# Substitutions in a nanobody against a Streptomyces recombinase

The target was a resolvase/invertase-type recombinase catalytic domain-containing protein from Streptomyces.

Target sequence: MEPITERLPVNGPHVYGYLRRTSSKSRHAALADSLAEYCRQHELTLCGLFTEWGPVTEVRSPAFVGLLDVLALPDAYGVVLPARVHLGPKRIAVEREQQIAQTSARLIVVRSSHPRRGDTRPVDAGPHVRQRGGT

Starting nanobody, numbered sequentially: QVQLVETGGGLVQPGGSLRLSCTASGFNIGYYNMHWVRQAPGKGLEWLSGISRFRNRKFYADSVKGRFTISRDNAKNTLYLQMNSLQPDDTAVYFCAKSGHLNSPGGIDYWGQGTQVTVSS

Predicted starting complex, target first:
């Protein structure tokens, strides 16, 4: 047991990946790899991956509710998507973004479809400690 | 009233296996997402695995994928975690957790008291 020095204390904020399964195994693997690489490059700890299977026809699919559950954990910092389209059609995606925001977790999109956005990096995750208001 | 009771923890040598059980009362586990979470000494909570209320869709953290298997028996109202290839870093208190309401935003609203797993040679 190494409770004090197991990993360097600089382990990055905990994030969870979310993406849609594609029919192409190689494209799906490439998207998952891009999330892992993004997290490595930005010093984020990718704790797990929630994959949406099938067409997105409802806001609260099994994979999305599972994501919301883990985003409520005290150590959860955010969710990482390959692109916003992975949240589903516009009406569903808007509601899903609102539900993610209600967890106080951050939404991080690796590839923005809006090139004029200036805030493509996470905000400073340094001294400010994210605390969930558990009761 | 909702209760979750974990059992099956204990001392095991590296490379060994354990099967944890979590018996629920006051609700039907088949209607909720259920999760396993652990807390190592001096560490924060670490999510390990979840199982969806729909068709038992299963999710795993990268740290346990391939070694741990979540399952449930709705007739016994019991959630399981089969843990294989255990290592000293798996030493922790293991909790089962219930997702919140069926039709509300996600989140975990109930936790068990936990069961200790110690992996030591």
């Amino acid at each position: 047991m190494e409770p004090i020095t197991e990993r360097l204390p600089v382990n990055g904020p905990h994030v969870y990946g979310y993406l849609r399964r594609t029919s192409s195994k190689s494209r799906h693997a490439a998207l998952a790899d891009s999330l892992a690489e993004y997290c490595r490059q930005h010093e984020l700890t990718l704790c797990g991956l929630f994959t949406e299977w099938g067409p997105v026809t409802e806001v609260r699919s099994p994979a999305f509710v599972g994501l919301l559950d883990v985003l409520a954990l005290p150590d959860a910092y955010g969710v990482v998507l390959p692109a916003r389209v992975h949240l589903g059609p516009k009406r569903i995606a808007v509601e899903r973004e609102q539900q993610i925001a209600q967890t106080s977790a951050r939404l991080i999109v690796v590839r923005s479809s809006h090139p004029r956005r200036g805030d493509t990096r996470p905000v400073d995750a340094g001294p400010h400690v994210r605390q969930r208001g558990g009761t | 009233q909702v209760q979750l009771v974990e059992t099956g923890g204990g001392l095991v040598q590296p490379g060994g296996s354990l099967r944890l059980s979590c018996t629920a009362s006051g609700f039907n586990i088949g209607y909720y997402n259920m999760h396993w979470v652990r807390q190592a000494p001096g560490k924060g909570l670490e999510w390990l695995s979840g199982i969806s209320r729909f068709r038992n869709r299963k999710f795993y953290a990268d740290s346990v994928k391939g070694r741990f298997t979540i399952s449930r028996d709705n007739a016994k109202n019991t959630l399981y975690l089969q843990m294989n290839s255990l290592q000293p870093d798996d030493t922790a208190v293991y909790f089962c957790a219930k997702s919140g309401h069926l039709n509300s935003p996600g989140g975990i609203d109930y936790w068990g008291q936990g069961t200790q797993v110690t992996v030591s040679s």

Every structure and effect described here was predicted by computation, not measured.

Variant 1. With Phe59→Met and Asn103→Gln, the incumbent was predicted to remain the better binder. In the binder's CDR2, Phe59 had rested against target Phe50 and Ala63, whereas methionine kept only Phe50. In CDR3, position 103 lost a faint contact with target Arg60. The flat ring may have filled its site better, though neither substitution was tried alone.

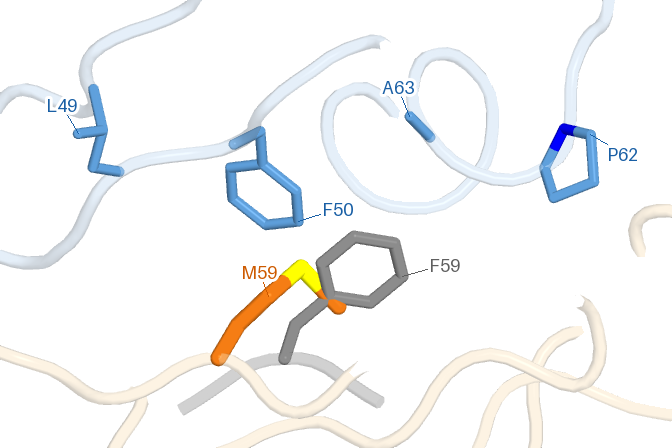
Phe59→Met is shown with the old side chain in gray, the new in orange, and target Leu49, Phe50, Pro62 and Ala63 in blue. These views use one predicted model apiece and draw its polar contacts as dashes; some don't hold up in repeat predictions, and the text doesn't count them.

Variant 2. Carrying Arg57→Lys and Phe59→Tyr, the binder was expected to attach less firmly than the incumbent. Its Arg57 had hydrogen-bonded to the backbone of target Thr51 and lain against Trp53. Lysine kept the charge but neither contact, suggesting that arginine's flat guanidinium group mattered. Tyrosine, like methionine, lost target Ala63.

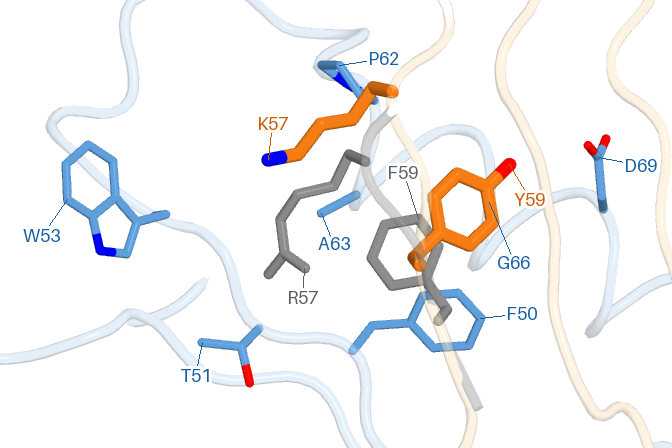
Phe59→Tyr and Arg57→Lys are shown with target Phe50, Thr51, Trp53 and Ala63.

Variant 3. Following His35→Lys, Leu102→Ile, Pro105→Asn and Gly106→Tyr, predicted binding was greatly reduced. His35 in CDR1 had pressed against target Asp69 and hydrogen-bonded to it, while the three CDR3 residues had only grazed target Arg60 and, for Gly106, Asp69. No reliable complex emerged, so the cause could not be traced.

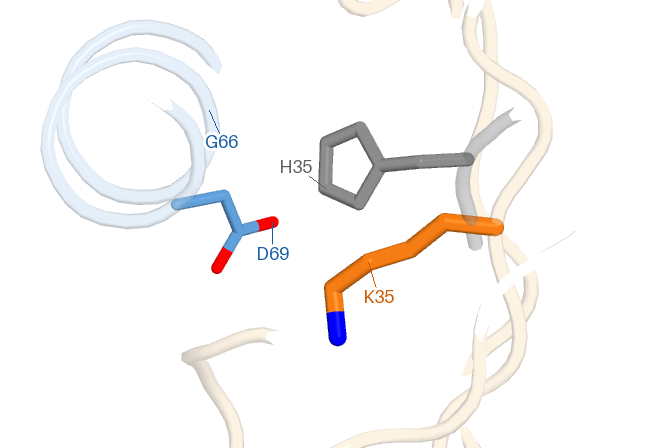
His35→Lys is shown with target Gly66 and Asp69.

Variant 4. With Asn33→Phe, Arg57→Tyr, Gly100→Pro and Pro105→Asp, the incumbent stayed far ahead in predicted binding. Of the binder residues replaced, only Arg57 had made substantial contacts. The variant could not be placed with confidence; losing that arginine and stiffening CDR3 at position 100 were both possible causes.

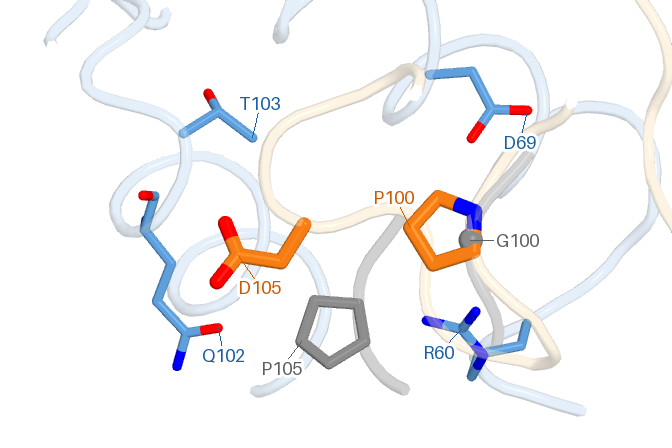
Pro105→Asp and Gly100→Pro are overlaid on the earlier pose, with target Arg60, Asp69, Gln102 and Thr103.

Variant 5. Carrying His35→Arg and Phe59→Ile, the binder was predicted to attach much less firmly, and its position was uncertain. The pair replaced both a hydrogen-bonding partner of target Asp69 and the ring against target Phe50. Arginine can pair with aspartate and isoleucine is hydrophobic, so shape may have mattered beyond chemical class.

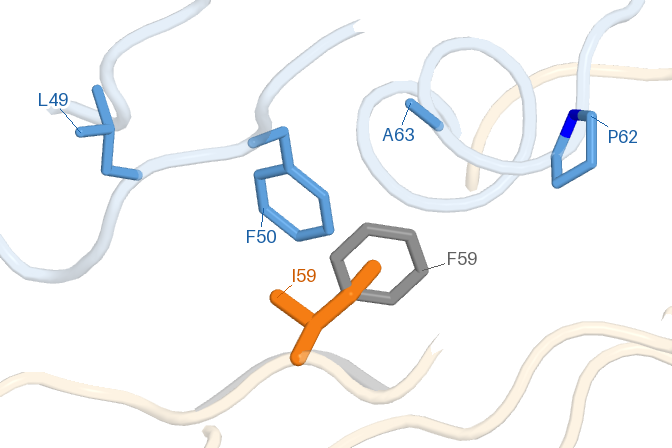
Phe59→Ile is overlaid on the earlier pose, with target Phe50, Pro62 and Ala63.

Variant 6. Following Ser99→Asp and Ser104→Phe in CDR3, computed binding fell sharply, leaving no dependable structure. Ser99 had hydrogen-bonded to target Asp69, and the backbone of Ser104 to target Arg60. Aspartate at 99 would have set one negative charge beside another, a plausible source of repulsion.

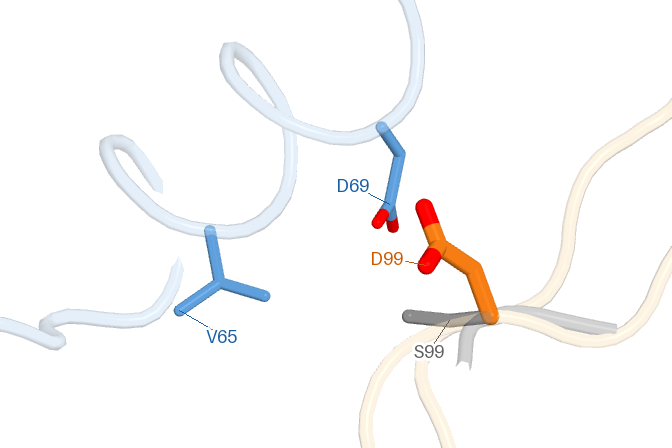
Ser99→Asp is overlaid on the earlier pose, with target Val65 and Asp69.

Variant 7. Once Pro105→Asp and Asp109→Asn were made, the incumbent was outperformed in predicted binding. Neither new CDR3 residue touched the target steadily, but the binder shifted. Its Asn33 gained a hydrogen bond to target Asp69, and its Ile108 settled against that residue, bonding backbone to backbone. Binder Ser104 lost its bond to target Arg60, and framework Trp111 left target Leu73. The benefit therefore seemed indirect, and both substitutions were carried forward.

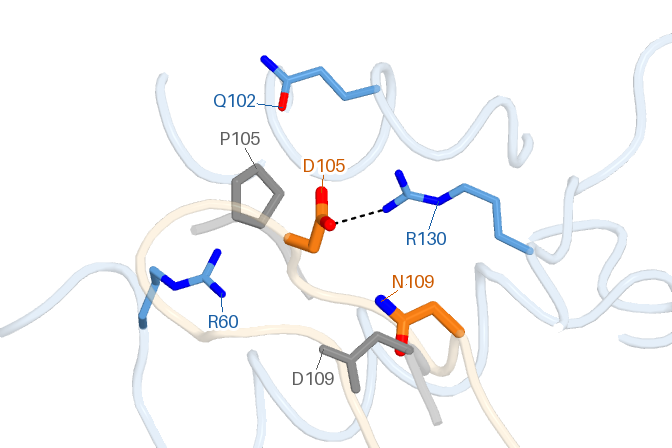
Asp109→Asn and Pro105→Asp are shown with target Arg60, Gln102 and Arg130.

Variant 8. Carrying Ser52→Lys, Phe59→Leu, Asp105→Tyr and Tyr110→Gln, the binder was expected to hold far less firmly than the new incumbent. Lys52 formed a salt bridge with target Asp69, Tyr105 met target Arg60, and Leu59 kept target Phe50 and Ala63 but lost Pro62. Position 110 stayed out of steady contact. As the binder moved, its framework gained contacts, but its Phe54 left target Pro62 and its Arg57 released target Thr51 and Trp53. The gains apparently could not repay the loosening of CDR2.

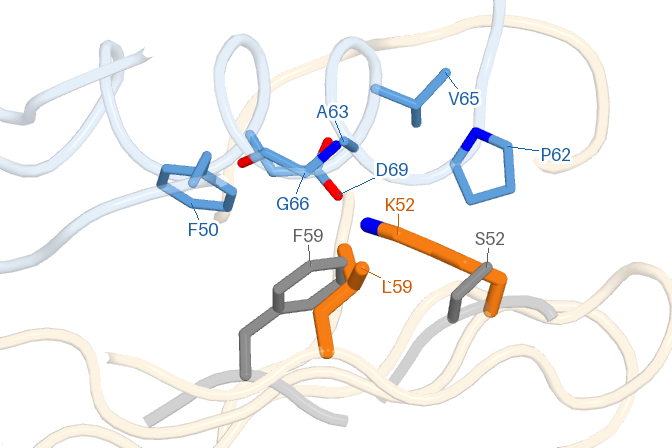
Phe59→Leu and Ser52→Lys are shown with target Phe50, Pro62, Ala63 and Asp69.

Variant 9. Following Gly107→Asp and Asn109→Asp, modelled binding was greatly reduced, with no trustworthy placement. Binder Gly107 had skimmed target Leu68, Asp69 and Ala72, while Asn109 had no lasting contact. Aspartate at 107 may have crowded that helix and repelled its Asp69.

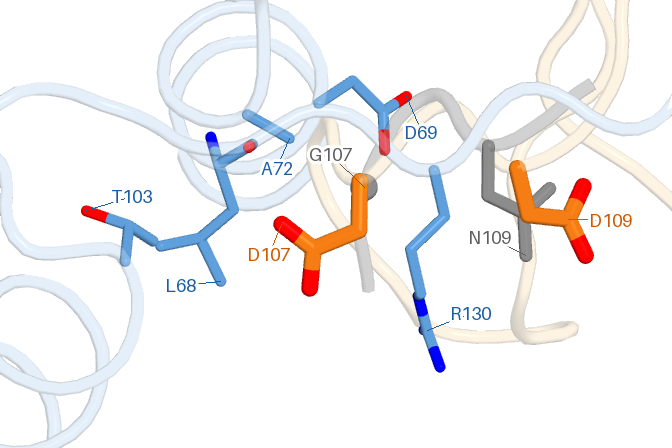
Asn109→Asp and Gly107→Asp are overlaid on the earlier pose, with target Leu68, Asp69, Ala72 and Arg130.

Variant 10. With Asn109→Asp and Tyr110→Leu, the incumbent remained the better predicted binder. Neither position held the target steadily before or after, yet the pose changed. Binder Ile108 lost its grip on target Asp69, while Ser99 regained its bond there and Trp111 returned to target Leu73. This partial reversal of variant 7 suggested that position 109 influenced how CDR3 sat, although Leu110 could have contributed.

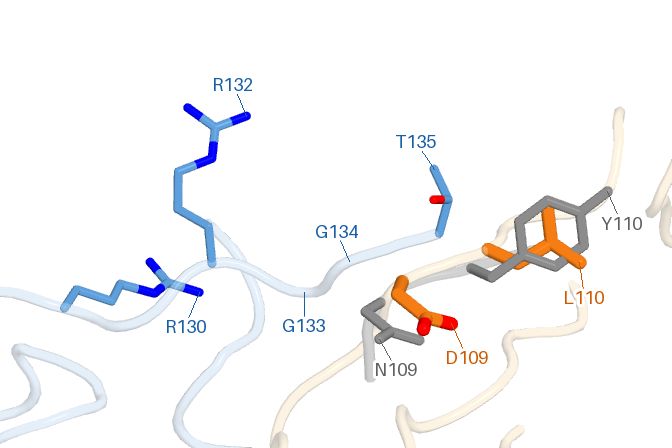
Tyr110→Leu and Asn109→Asp are shown with target Arg130 and Arg132 through Thr135.

Variant 11. Carrying Asp105→Lys, Ile108→Arg, Asn109→Ile and Tyr110→Asp, the binder was predicted to attach far more weakly. Ile108 had bonded through its backbone to target Asp69 and nestled against Asp69 and Leu73, and arginine kept none of this. In the shifted pose Ile109 reached target Leu73, while positions 105 and 110 remained unengaged. A charged side chain probably suited the partly hydrophobic site at 108 poorly.

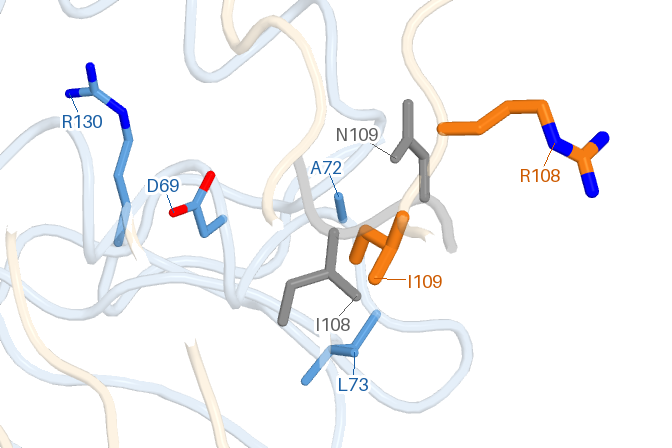
Asn109→Ile and Ile108→Arg are shown with target Asp69, Ala72, Leu73 and Arg130.

Variant 12. Following Asn33→His, Ser99→Gly, Ser104→Tyr and Asp105→Pro, predicted binding was enhanced. In CDR1, position 33 traded its hydrogen bond to target Asp69 for one to the backbone of Pro62, and the histidine lay against target Pro62 and Val65. Gly99 still only brushed target Asp69, and the restored Pro105 grazed target Arg60. As the pose adjusted, the backbone of binder Gly100 bonded to target Asp69, and those of His101 and Tyr104 to target Arg60. Flexible glycine and rigid proline may have helped shape the loop for these bonds. All four substitutions passed together into the new incumbent.

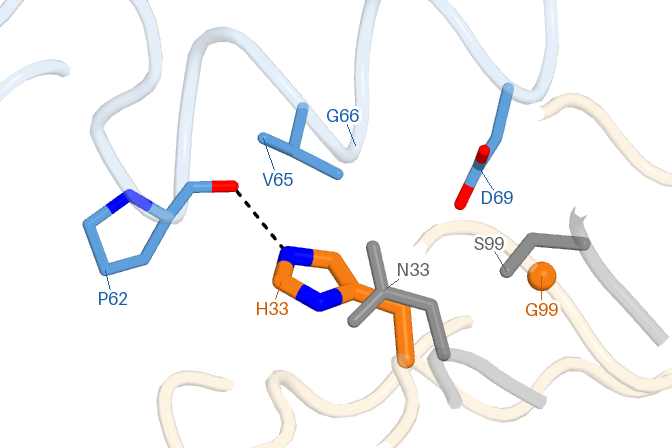
Asn33→His and Ser99→Gly are shown with target Pro62, Val65, Gly66 and Asp69.

Variant 13. With Phe59→Ile, Gly100→Tyr, Leu102→Val and Tyr104→Trp, the incumbent was expected to be much the better binder. Its Leu102 had leaned on target Val65, and all three CDR3 residues had bonded through their backbones to target Asp69 or Arg60. The variant gave no credible complex. Bulk at 100 might have distorted the loop, compounding the loss of the ring at 59.

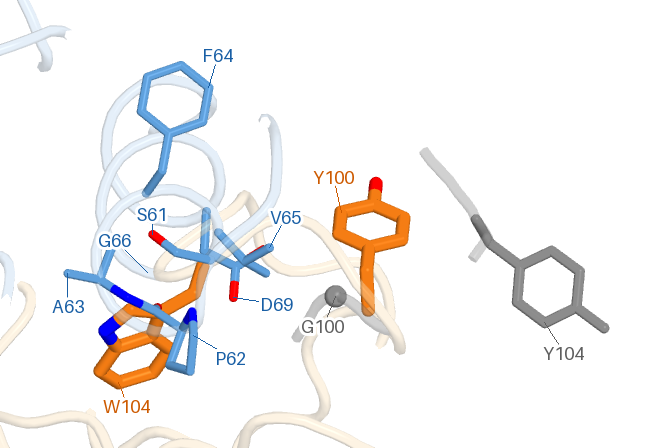
Tyr104→Trp and Gly100→Tyr are overlaid on the earlier pose, with target Ser61 through Gly66 and Asp69.

Variant 14. Carrying Arg57→Val, Gly99→Tyr, Tyr104→Asp and Ile108→Tyr, the binder was computed to attach far less firmly, in no well-defined orientation. Valine could not supply arginine's side-chain bond to target Thr51, and tyrosines at 99 and 108 may have been too large beside target Asp69 and Leu73. The fate of the backbone bond from position 104 to target Arg60 was unknown.

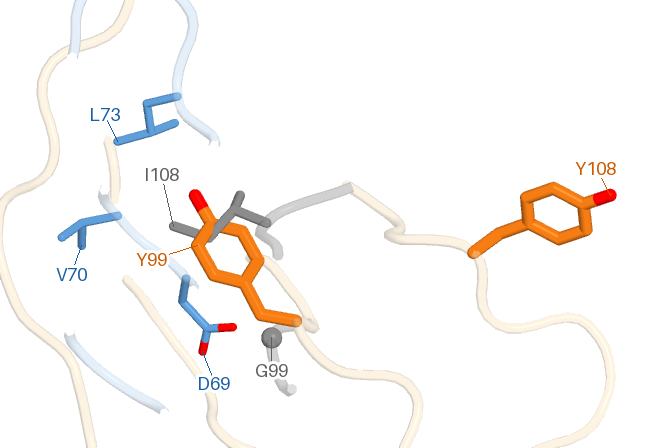
Ile108→Tyr and Gly99→Tyr are overlaid on the earlier pose, with target Asp69, Val70 and Leu73.

Variant 15. Following Arg57→Tyr, Gly99→Asp, Gly100→Pro and Ile108→Met, predicted binding dropped steeply, and new contacts could not be read reliably. Besides replacing the well-engaged Arg57 and Ile108, the variant again put an acid near target Asp69. Proline restricts the backbone and lacks an amide hydrogen, so it may also have broken the bond from position 100 to that aspartate.

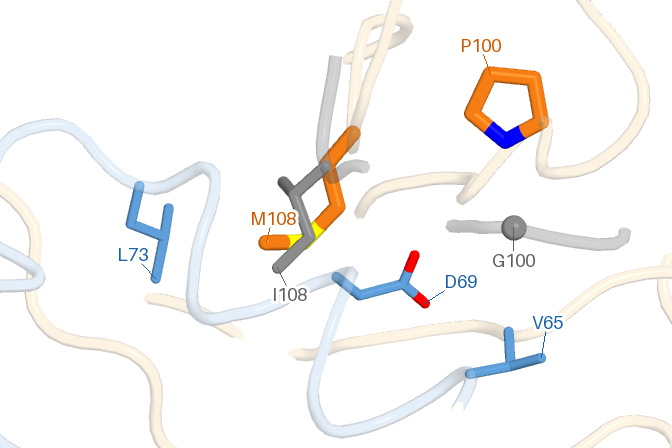
Ile108→Met and Gly100→Pro are overlaid on the earlier pose, with target Val65, Asp69 and Leu73.

The best design overall was variant 12, with a confidently modelled interface and far better predicted binding than the start. Its net substitutions were Asn33→His, Ser99→Gly, Ser104→Tyr and Asp109→Asn.

Final sequence: QVQLVETGGGLVQPGGSLRLSCTASGFNIGYYHMHWVRQAPGKGLEWLSGISRFRNRKFYADSVKGRFTISRDNAKNTLYLQMNSLQPDDTAVYFCAKGGHLNYPGGINYWGQGTQVTVSS

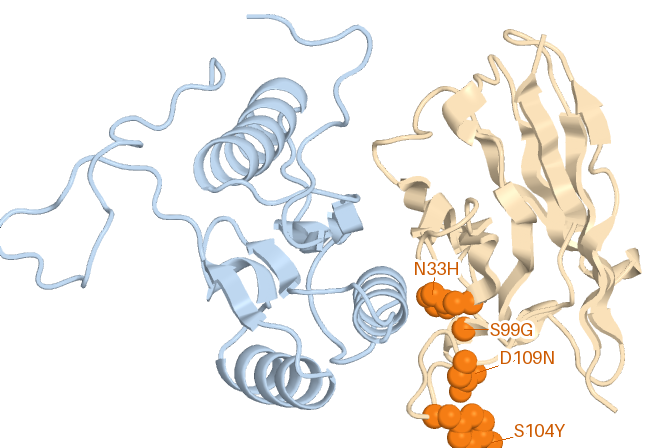
The final complex is shown with the target in pale blue, the binder in pale orange, and side chains that differ from the start as orange spheres.

The predictions favored a binder that surrounded target Asp69 with hydrogen bonds, from His35 and the backbones of Gly100 and Gly107, while the backbones of His101, Leu102 and Tyr104 held target Arg60. They favored histidine at 33 against target Pro62 and Val65, arginine at 57 for target Thr51 and Trp53, phenylalanine at 59 for target Phe50 and Ala63, and hydrophobic isoleucine at 108 beside target Leu73. In the framework, Trp47 covered target Tyr16, Phe50, Val70 and Leu73, and Asp62 paired backbones with target Cys47, though neither was varied.

The predictions disfavored acids at binder positions 99 and 107, bulk at 99 or 100, proline at 100, and long basic side chains at 35 or 108, and they leaned toward asparagine over aspartate at 109. Because every variant combined substitutions, each of these preferences remained an inference.